A binder at this site faced a sheet of strands and loops crowded with arginines, with acidic and hydrophobic residues scattered among them. Arginine poses a double problem, since its positive charge needs water or a polar partner while its long stem and flat tip also offer surface for packing. The target was a DUF6314 domain-containing protein from Cryptosporangium, possibly a single domain of it, and the binder was an antibody Fv. All structures and binding outcomes here were predicted by computation, and none was measured.

Target sequence: MNPYDLVGEWELARRVVDQATGVHGRVSGDLRVSAETEGLVFAESGVLLWEGHRLPVSRVSRLRSVDGEWWMLFEDGRPFHPWRPGVPVVHPCGADTYDGLVDVDQDGRRMRTLWDVHGPAKSQRLITRFTRRGGFRQIG

Starting design: VH: EVQLVQSGAEVKKPGSSVKVSCKASGYTFTDHYMHWVRQAPGQGLEWIGEIDPEDGGAKYNQKFKDRATLTVDKSTSTAYMELSSLRSEDTAVYYCARSISITQADIYIVWGQGTLVTVSS VL: DIQMTQSPSSVSASVGDRVTITCKASQSIYDELAWYQQKPGKSPKLLIYKLEGRQSGVPSRFSDSGSGTDFTLTISSLQPEDFATYFCQQDLSFLLTFGGGTKVEIK

Folding the sequences together gives this model.
Amino acid sequence: MNPYDLVGEWELARRVVDQATGVHGRVSGDLRVSAETEGLVFAESGVLLWEGHRLPVSRVSRLRSVDGEWWMLFEDGRPFHPWRPGVPVVHPCGADTYDGLVDVDQDGRRMRTLWDVHGPAKSQRLITRFTRRGGFRQIG
Amino acid sequence: EVQLVQSGAEVKKPGSSVKVSCKASGYTFTDHYMHWVRQAPGQGLEWIGEIDPEDGGAKYNQKFKDRATLTVDKSTSTAYMELSSLRSEDTAVYYCARSISITQADIYIVWGQGTLVTVSS
Amino acid sequence: DIQMTQSPSSVSASVGDRVTITCKASQSIYDELAWYQQKPGKSPKLLIYKLEGRQSGVPSRFSDSGSGTDFTLTISSLQPEDFATYFCQQDLSFLLTFGGGTKVEIK
Repeated sequence: MNPYDLVGEWELARRVVDQATGVHGRVSGDLRVSAETEGLVFAESGVLLWEGHRLPVSRVSRLRSVDGEWWMLFEDGRPFHPWRPGVPVVHPCGADTYDGLVDVDQDGRRMRTLWDVHGPAKSQRLITRFTRRGGFRQIG
Repeated sequence: EVQLVQSGAEVKKPGSSVKVSCKASGYTFTDHYMHWVRQAPGQGLEWIGEIDPEDGGAKYNQKFKDRATLTVDKSTSTAYMELSSLRSEDTAVYYCARSISITQADIYIVWGQGTLVTVSS
Repeated sequence: DIQMTQSPSSVSASVGDRVTITCKASQSIYDELAWYQQKPGKSPKLLIYKLEGRQSGVPSRFSDSGSGTDFTLTISSLQPEDFATYFCQQDLSFLLTFGGGTKVEIK
């Protein structure tokens, strides 16, 4: 899969589960994947519903080729994980560990990410599904 | 009330094709993927594929991709499943099923009543 | 592909019995599992989506447990209307797969 095939508009749905309490939240929103000179920008925006509160949320990530290997980076350029669809990855972050899986459907219409976050103060599972938006899927 | 109503039972000869319809009502047709699942007599469920009714984009179980064709007609809120080169082992009840939402889990809240397709010489 | 192995394939039970059905995934599916009930001649009906719990109108005698690869559906006190076939389904992968089913029959 060529990462540039991901350019376009996507609908985003995320479930956030606190594994210690069983409380869960949901994000409904959008992902825009756009090309830039050195790779791709993943711009998420949406609304989190958590414990009866509705909160706007956003996140920007960058996908870059680094020494011949694609890496997902945080907005500030720090490495997050190698881009290895179908292969589990690990990101240590302070006292926390992020165990992840990114899948891209072969038809390029759906993506999914799963993250298990474990640390002294948290145990969370994030499941995000992305679906290409109708009418915006074709980049001419 | 959300409903999925399928076309009636069919008897087919080996080598022919069948096209099953699934008319949706009670919801916005383009907001939910439509899935097709079959069940051979006395057997479990087998996923055939799914279609995005917004643009007609379809994805198939590899087992069926050379023989199955999923389509939609947005003007009538109807989904279709066509299976070609029928064999006796294709005898099954064919269901359409609607997912929770286009971007959420592919679990089926609403099912059609099923269409029996019998393939016999 | 993620294979779902369901056991037992059938169970004979009496009204009031506790019935336990298991579903094993060939790899972790986290919590991405659903349970369906199917009565003879009818379409399947969603009982439980693990992340959401029991669907509206599903009696509390139906419960589920497990995570990862091993999942269980329990009927705590079997009722006459519960004699049916039960299926699990994973929805983690883009290729959806079902367990082979468990038929719950009158003893």

Residues were numbered sequentially along each chain, not by an antibody convention. Each variant was built from and compared with the reference, meaning the best design so far, initially the starting design.

Light-chain L92F was predicted to come out ahead of the reference. In CDR-L3, leucine had touched target R112 and L114. Phenylalanine kept the packing and backbone hydrogen bond with R112 but left L114, while heavy-chain T103 gained contacts with target E11, L12 and A13. An aromatic ring may suit the neighbouring arginine better, though the local contacts did not settle the cause. The mutation was carried forward.

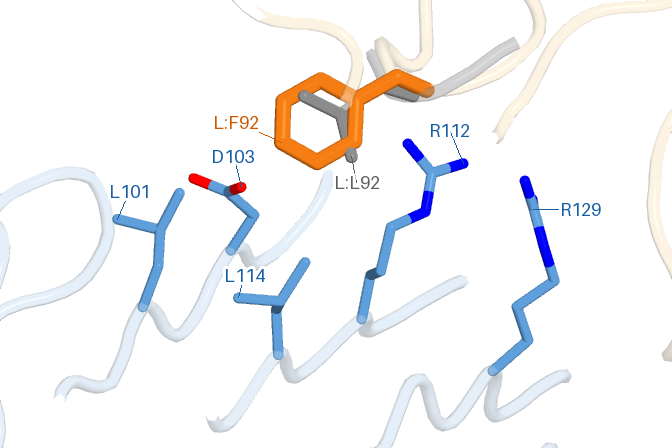
Light-chain L92F, with the old side chain in gray, the new in orange, and target residues including R112 and L114 in blue. Here and below, any dashes link polar atoms that lie close in one sampled model; some don't hold up in repeat predictions, and the text doesn't count them.

Heavy-chain D55N + light-chain D31F severely impaired modelled binding. The aspartates had formed salt bridges with target R109 and R125, respectively, and the variant could not be placed reliably on the target. Lost charge pairing was a likely cause, but the effects of the two mutations could not be separated.

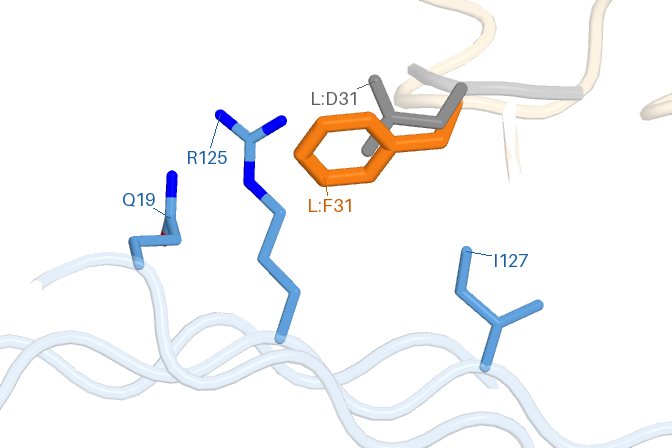
Light-chain D31F near target Q19, R125 and I127.

With heavy-chain D52Y in place, the binder was expected to bind worse. This CDR-H2 aspartate had formed a salt bridge with target R109, whereas tyrosine only rested against it. Contact with a ring apparently could not replace the charge at this target loop.

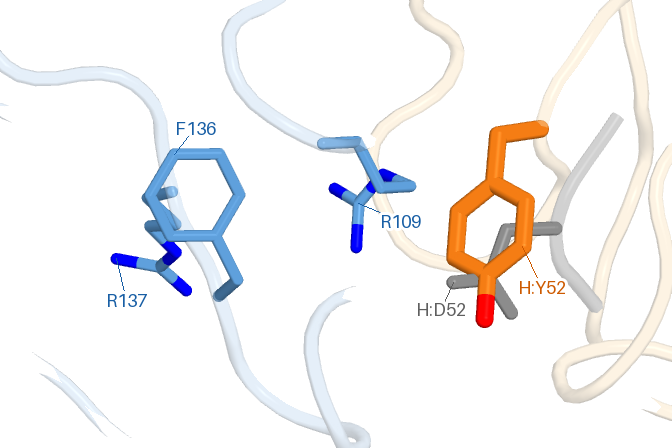
Heavy-chain D52Y with target R109, F136 and R137.

For heavy-chain K59H, the predicted interface was far weaker. The CDR-H2 lysine had lain against target D105 and formed a salt bridge with it, despite the like charge of target R110 nearby. The shorter, mostly neutral histidine touched only R110. Reaching the aspartate seemed to matter more than relieving that repulsion.

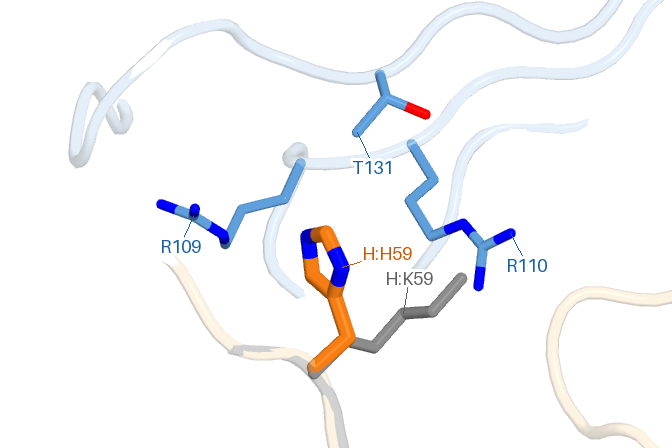
Heavy-chain K59H near target R109, R110 and T131, with the old binder laid onto the new pose.

Heavy-chain G57A was computed to be neither clearly stronger nor weaker. Glycine in CDR-H2 had only grazed target R109, and alanine's methyl group settled against it. The added contact brought no evident benefit, so glycine stayed.

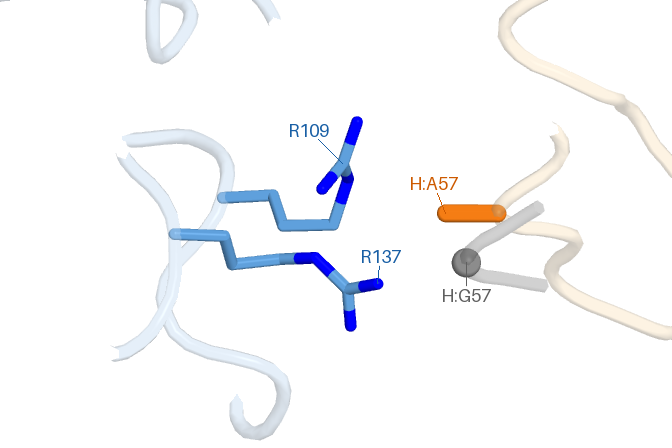
Heavy-chain G57A beside target R109 and R137.

The light-chain F94Y variant lost predicted affinity. This CDR-L3 phenylalanine had lain across target D103, V104, D105, R110 and M111, of which tyrosine retained only D105 and R110. The added hydroxyl may have kept the ring from seating as closely.

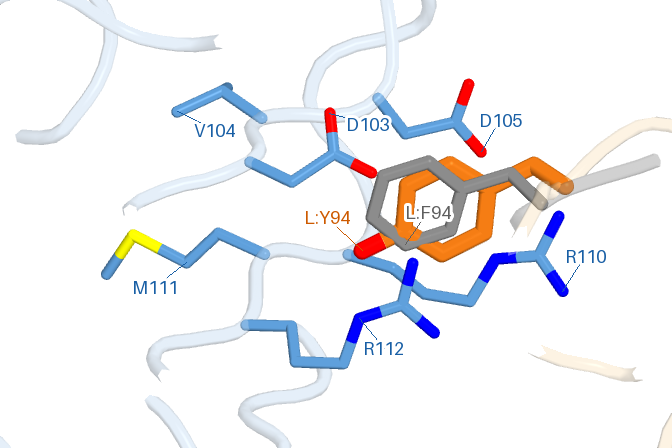
Light-chain F94Y among target D103, V104, D105, R110 and M111.

Heavy-chain I102R + D106G was predicted to finish far ahead of the reference. In CDR-H3, arginine kept isoleucine's backbone hydrogen bond to target T131 and added a hydrogen bond to the backbone of target R132. Glycine gave up aspartate's salt bridge with target R110, which now met heavy-chain A105 instead of heavy-chain Y33. The new hydrogen bond, a more pliable loop or both could have been responsible, and neither mutation was tried alone. Both entered the reference.

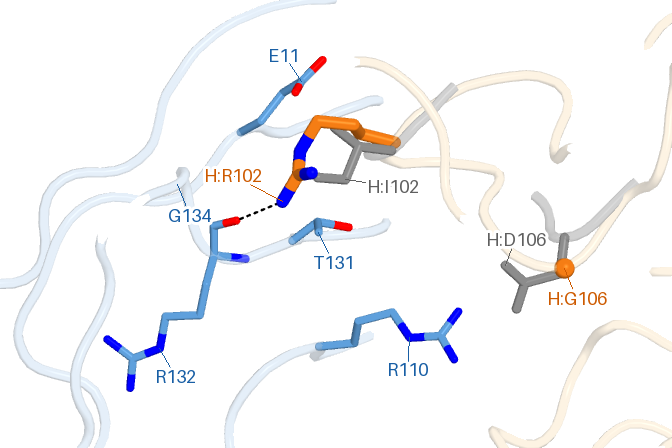
Heavy-chain I102R + D106G with target E11, R110, T131 and R132.

Introducing the reversion light-chain F92L impaired computed binding. Either residue lay against target R112 and made a backbone hydrogen bond to it, but in this background phenylalanine also reached target L101. The larger ring probably covered this patch better, and it was retained.

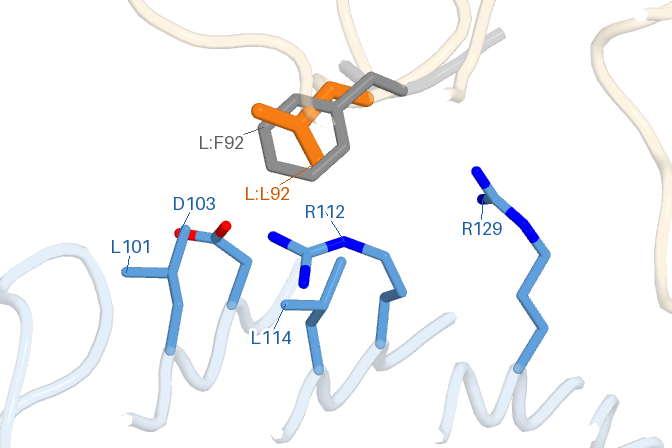
Light-chain F92L with target L101, R112 and L114.

With light-chain F94R, the binder was expected to bind far worse. Of the ring's broad packing, only the contact with target D105 remained, and the new positive charge sat close to target R110 and R129. Repulsion probably compounded the loss of fit.

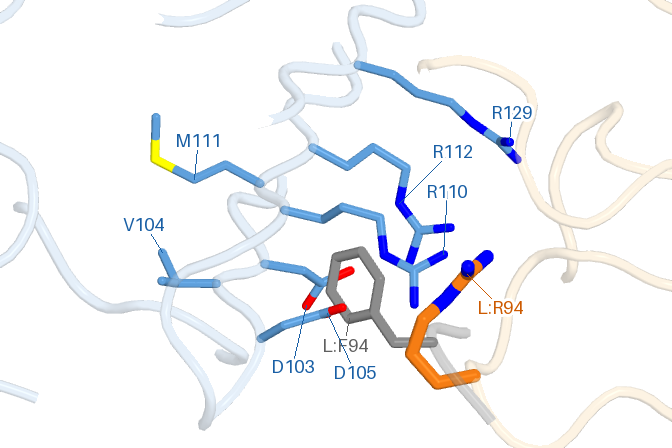
Light-chain F94R near target D105, R110 and R129.

For heavy-chain Y108L, the modelled interface bound better. Neither residue at this CDR-H3 position made steady contact with the target. Elsewhere, light-chain E32 lost its contact with target I127, and light-chain F94 its contact with target V104. These changes did not explain the gain, which may have come through the shape of the loop. The variant became the reference.

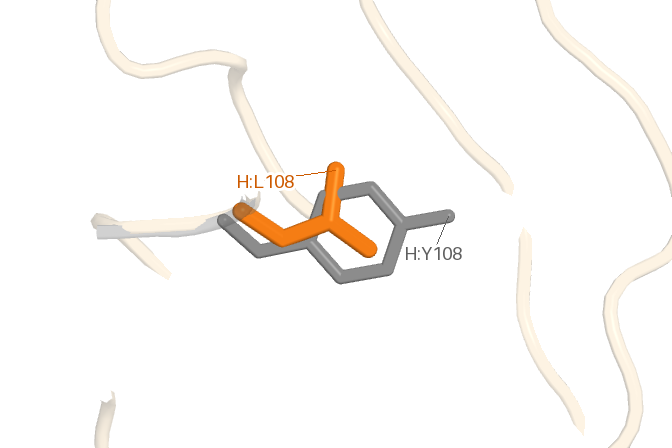
Heavy-chain Y108L, with no target residue near enough to be drawn.

Heavy-chain A105P made a binder of about the same predicted strength. Alanine and proline both leaned on target R110, suggesting that this part of CDR-H3 tolerated a constrained backbone without profiting from it. The reference kept alanine.

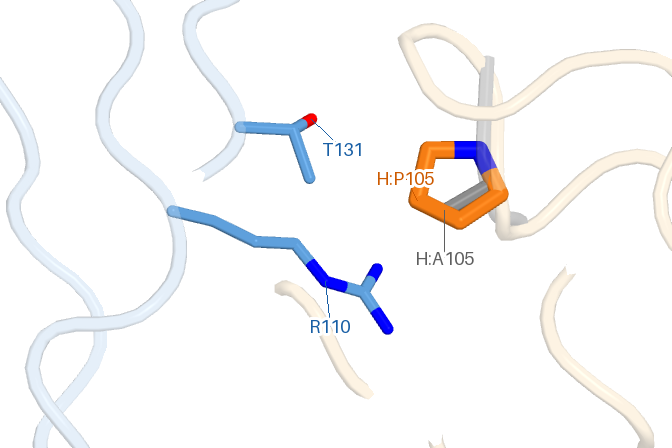
Heavy-chain A105P beside target R110 and T131.

Light-chain F94Y, tried on the updated reference, again lost computed affinity. This time tyrosine formed a hydrogen bond with target D103 and stayed against D105 and R110, but it lacked phenylalanine's contacts with target M111 and R112. Even with a partner, the hydroxyl did not appear to repay the lost packing.

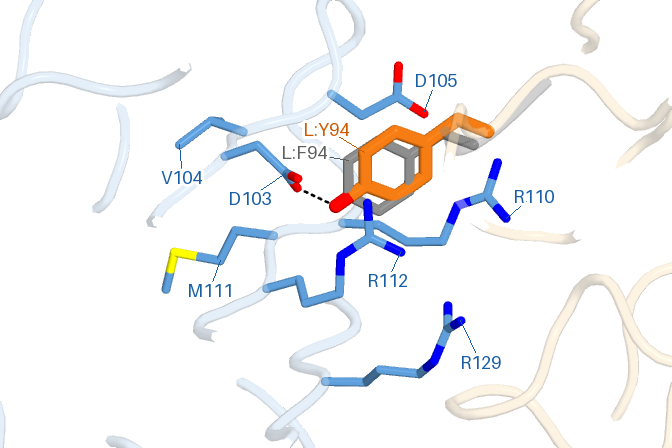
Light-chain F94Y with target D103, D105, R110, M111 and R112.

Light-chain D91S was predicted to fall behind the reference. Serine preserved the backbone hydrogen bond from CDR-L3 to target R129 but could not keep aspartate's salt bridge to it. The charge therefore seemed to contribute beyond what the backbone supplied.

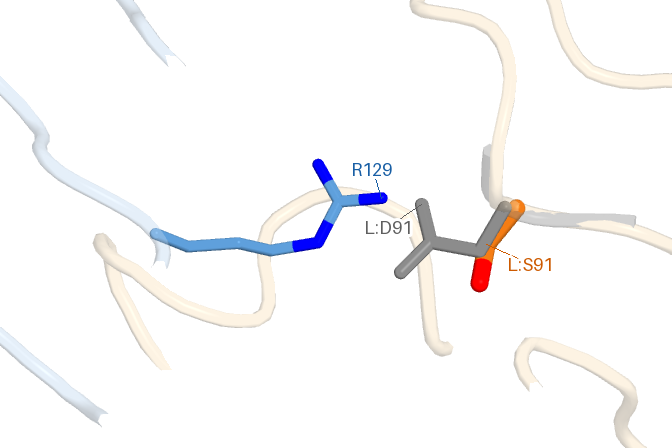
Light-chain D91S beside target R129.

Introducing light-chain Y30D weakened modelled binding. The CDR-L1 tyrosine had covered target L101, L114 and R125. Aspartate still touched L114 and formed a salt bridge with R125, but left L101. Meanwhile light-chain D31 switched its salt bridge from target R125 to R15. The added acid seemed to take over an existing pairing at the cost of hydrophobic cover.

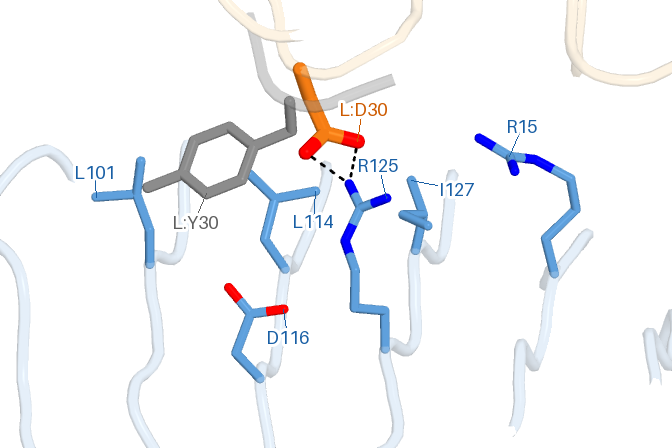
Light-chain Y30D among target R15, L101, L114 and R125.

With light-chain F94L in place, expected binding was far worse. Leucine touched only target D105, where the ring had also met D103, R110, M111 and R112. Taken with tyrosine and arginine, this suggested that the position needed a broad, flat ring and that hydrophobicity alone was insufficient.

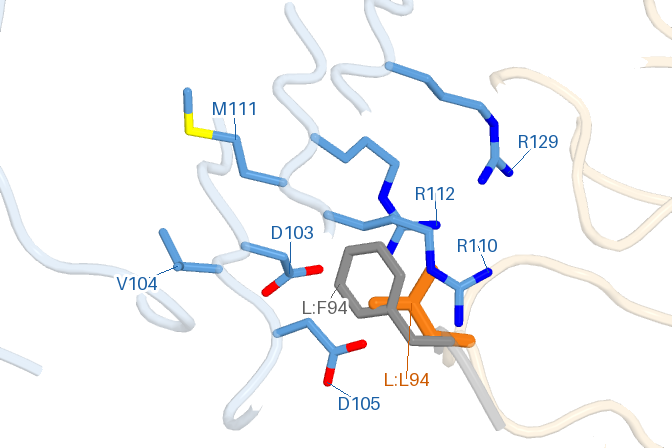
Light-chain F94L with target D103, D105, R110, M111 and R112.

For heavy-chain T103W, the interface was predicted to bind worse. Threonine in CDR-H3 had fitted along the target strand at E11, L12 and A13. Tryptophan lay against target A13 and R15 instead, and light-chain D91 lost its backbone hydrogen bond to target R129. The bulky indole may have disturbed the fit beyond its own position, and threonine stayed.

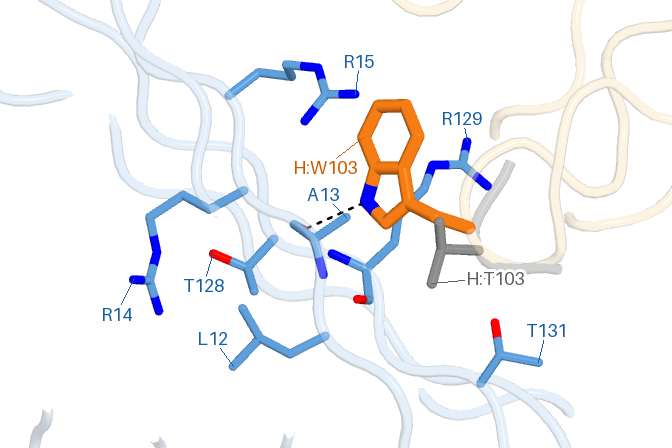
Heavy-chain T103W near target L12, A13, R15 and R129.

The best design overall carried light-chain L92F together with heavy-chain I102R + D106G + Y108L. It was predicted to bind far better than the starting design, and its interface was modelled with confidence.

Final design: VH: EVQLVQSGAEVKKPGSSVKVSCKASGYTFTDHYMHWVRQAPGQGLEWIGEIDPEDGGAKYNQKFKDRATLTVDKSTSTAYMELSSLRSEDTAVYYCARSISRTQAGILIVWGQGTLVTVSS VL: DIQMTQSPSSVSASVGDRVTITCKASQSIYDELAWYQQKPGKSPKLLIYKLEGRQSGVPSRFSDSGSGTDFTLTISSLQPEDFATYFCQQDFSFLLTFGGGTKVEIK

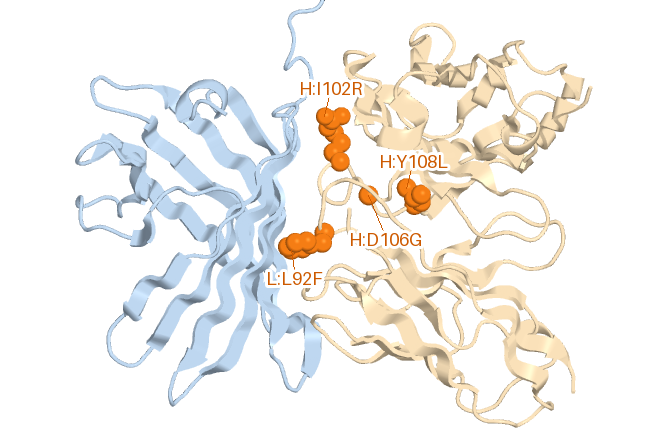
The whole final complex, with the target in pale blue, the binder in pale orange and the side chains that differ from the start as orange spheres.

The predictions favored a binder that met this arginine-rich surface with both aromatic rings and well-placed acids. The rings belonged to the light chain. F94 lay over target D103, D105 and R110 to R112, and no replacement tried there matched it. Light-chain F92 covered target L101 and R112, and light-chain Y30 covered target L101, L114 and R125. Among the charges, single mutations supported heavy-chain D52 against target R109, light-chain D91 against target R129 and, with the signs reversed, heavy-chain K59 against target D105. Heavy-chain D55 and light-chain D31 were supported only as a pair.

In heavy-chain CDR-H3, the predictions favored the compact T103 along the target strand, R102 and G106 in combination, and L108 away from direct contact. Heavy-chain positions 57 and 105 tolerated the small changes tried. The changes to avoid were a hydroxyl, a positive charge or an aliphatic side chain at light-chain 94, great bulk at heavy-chain 103, and removal of the supported charge pairs. Adding negative charge was no general recipe: an acid in place of light-chain Y30 lowered predicted binding, while the largest predicted gain came from a variant that removed an acid and added an arginine.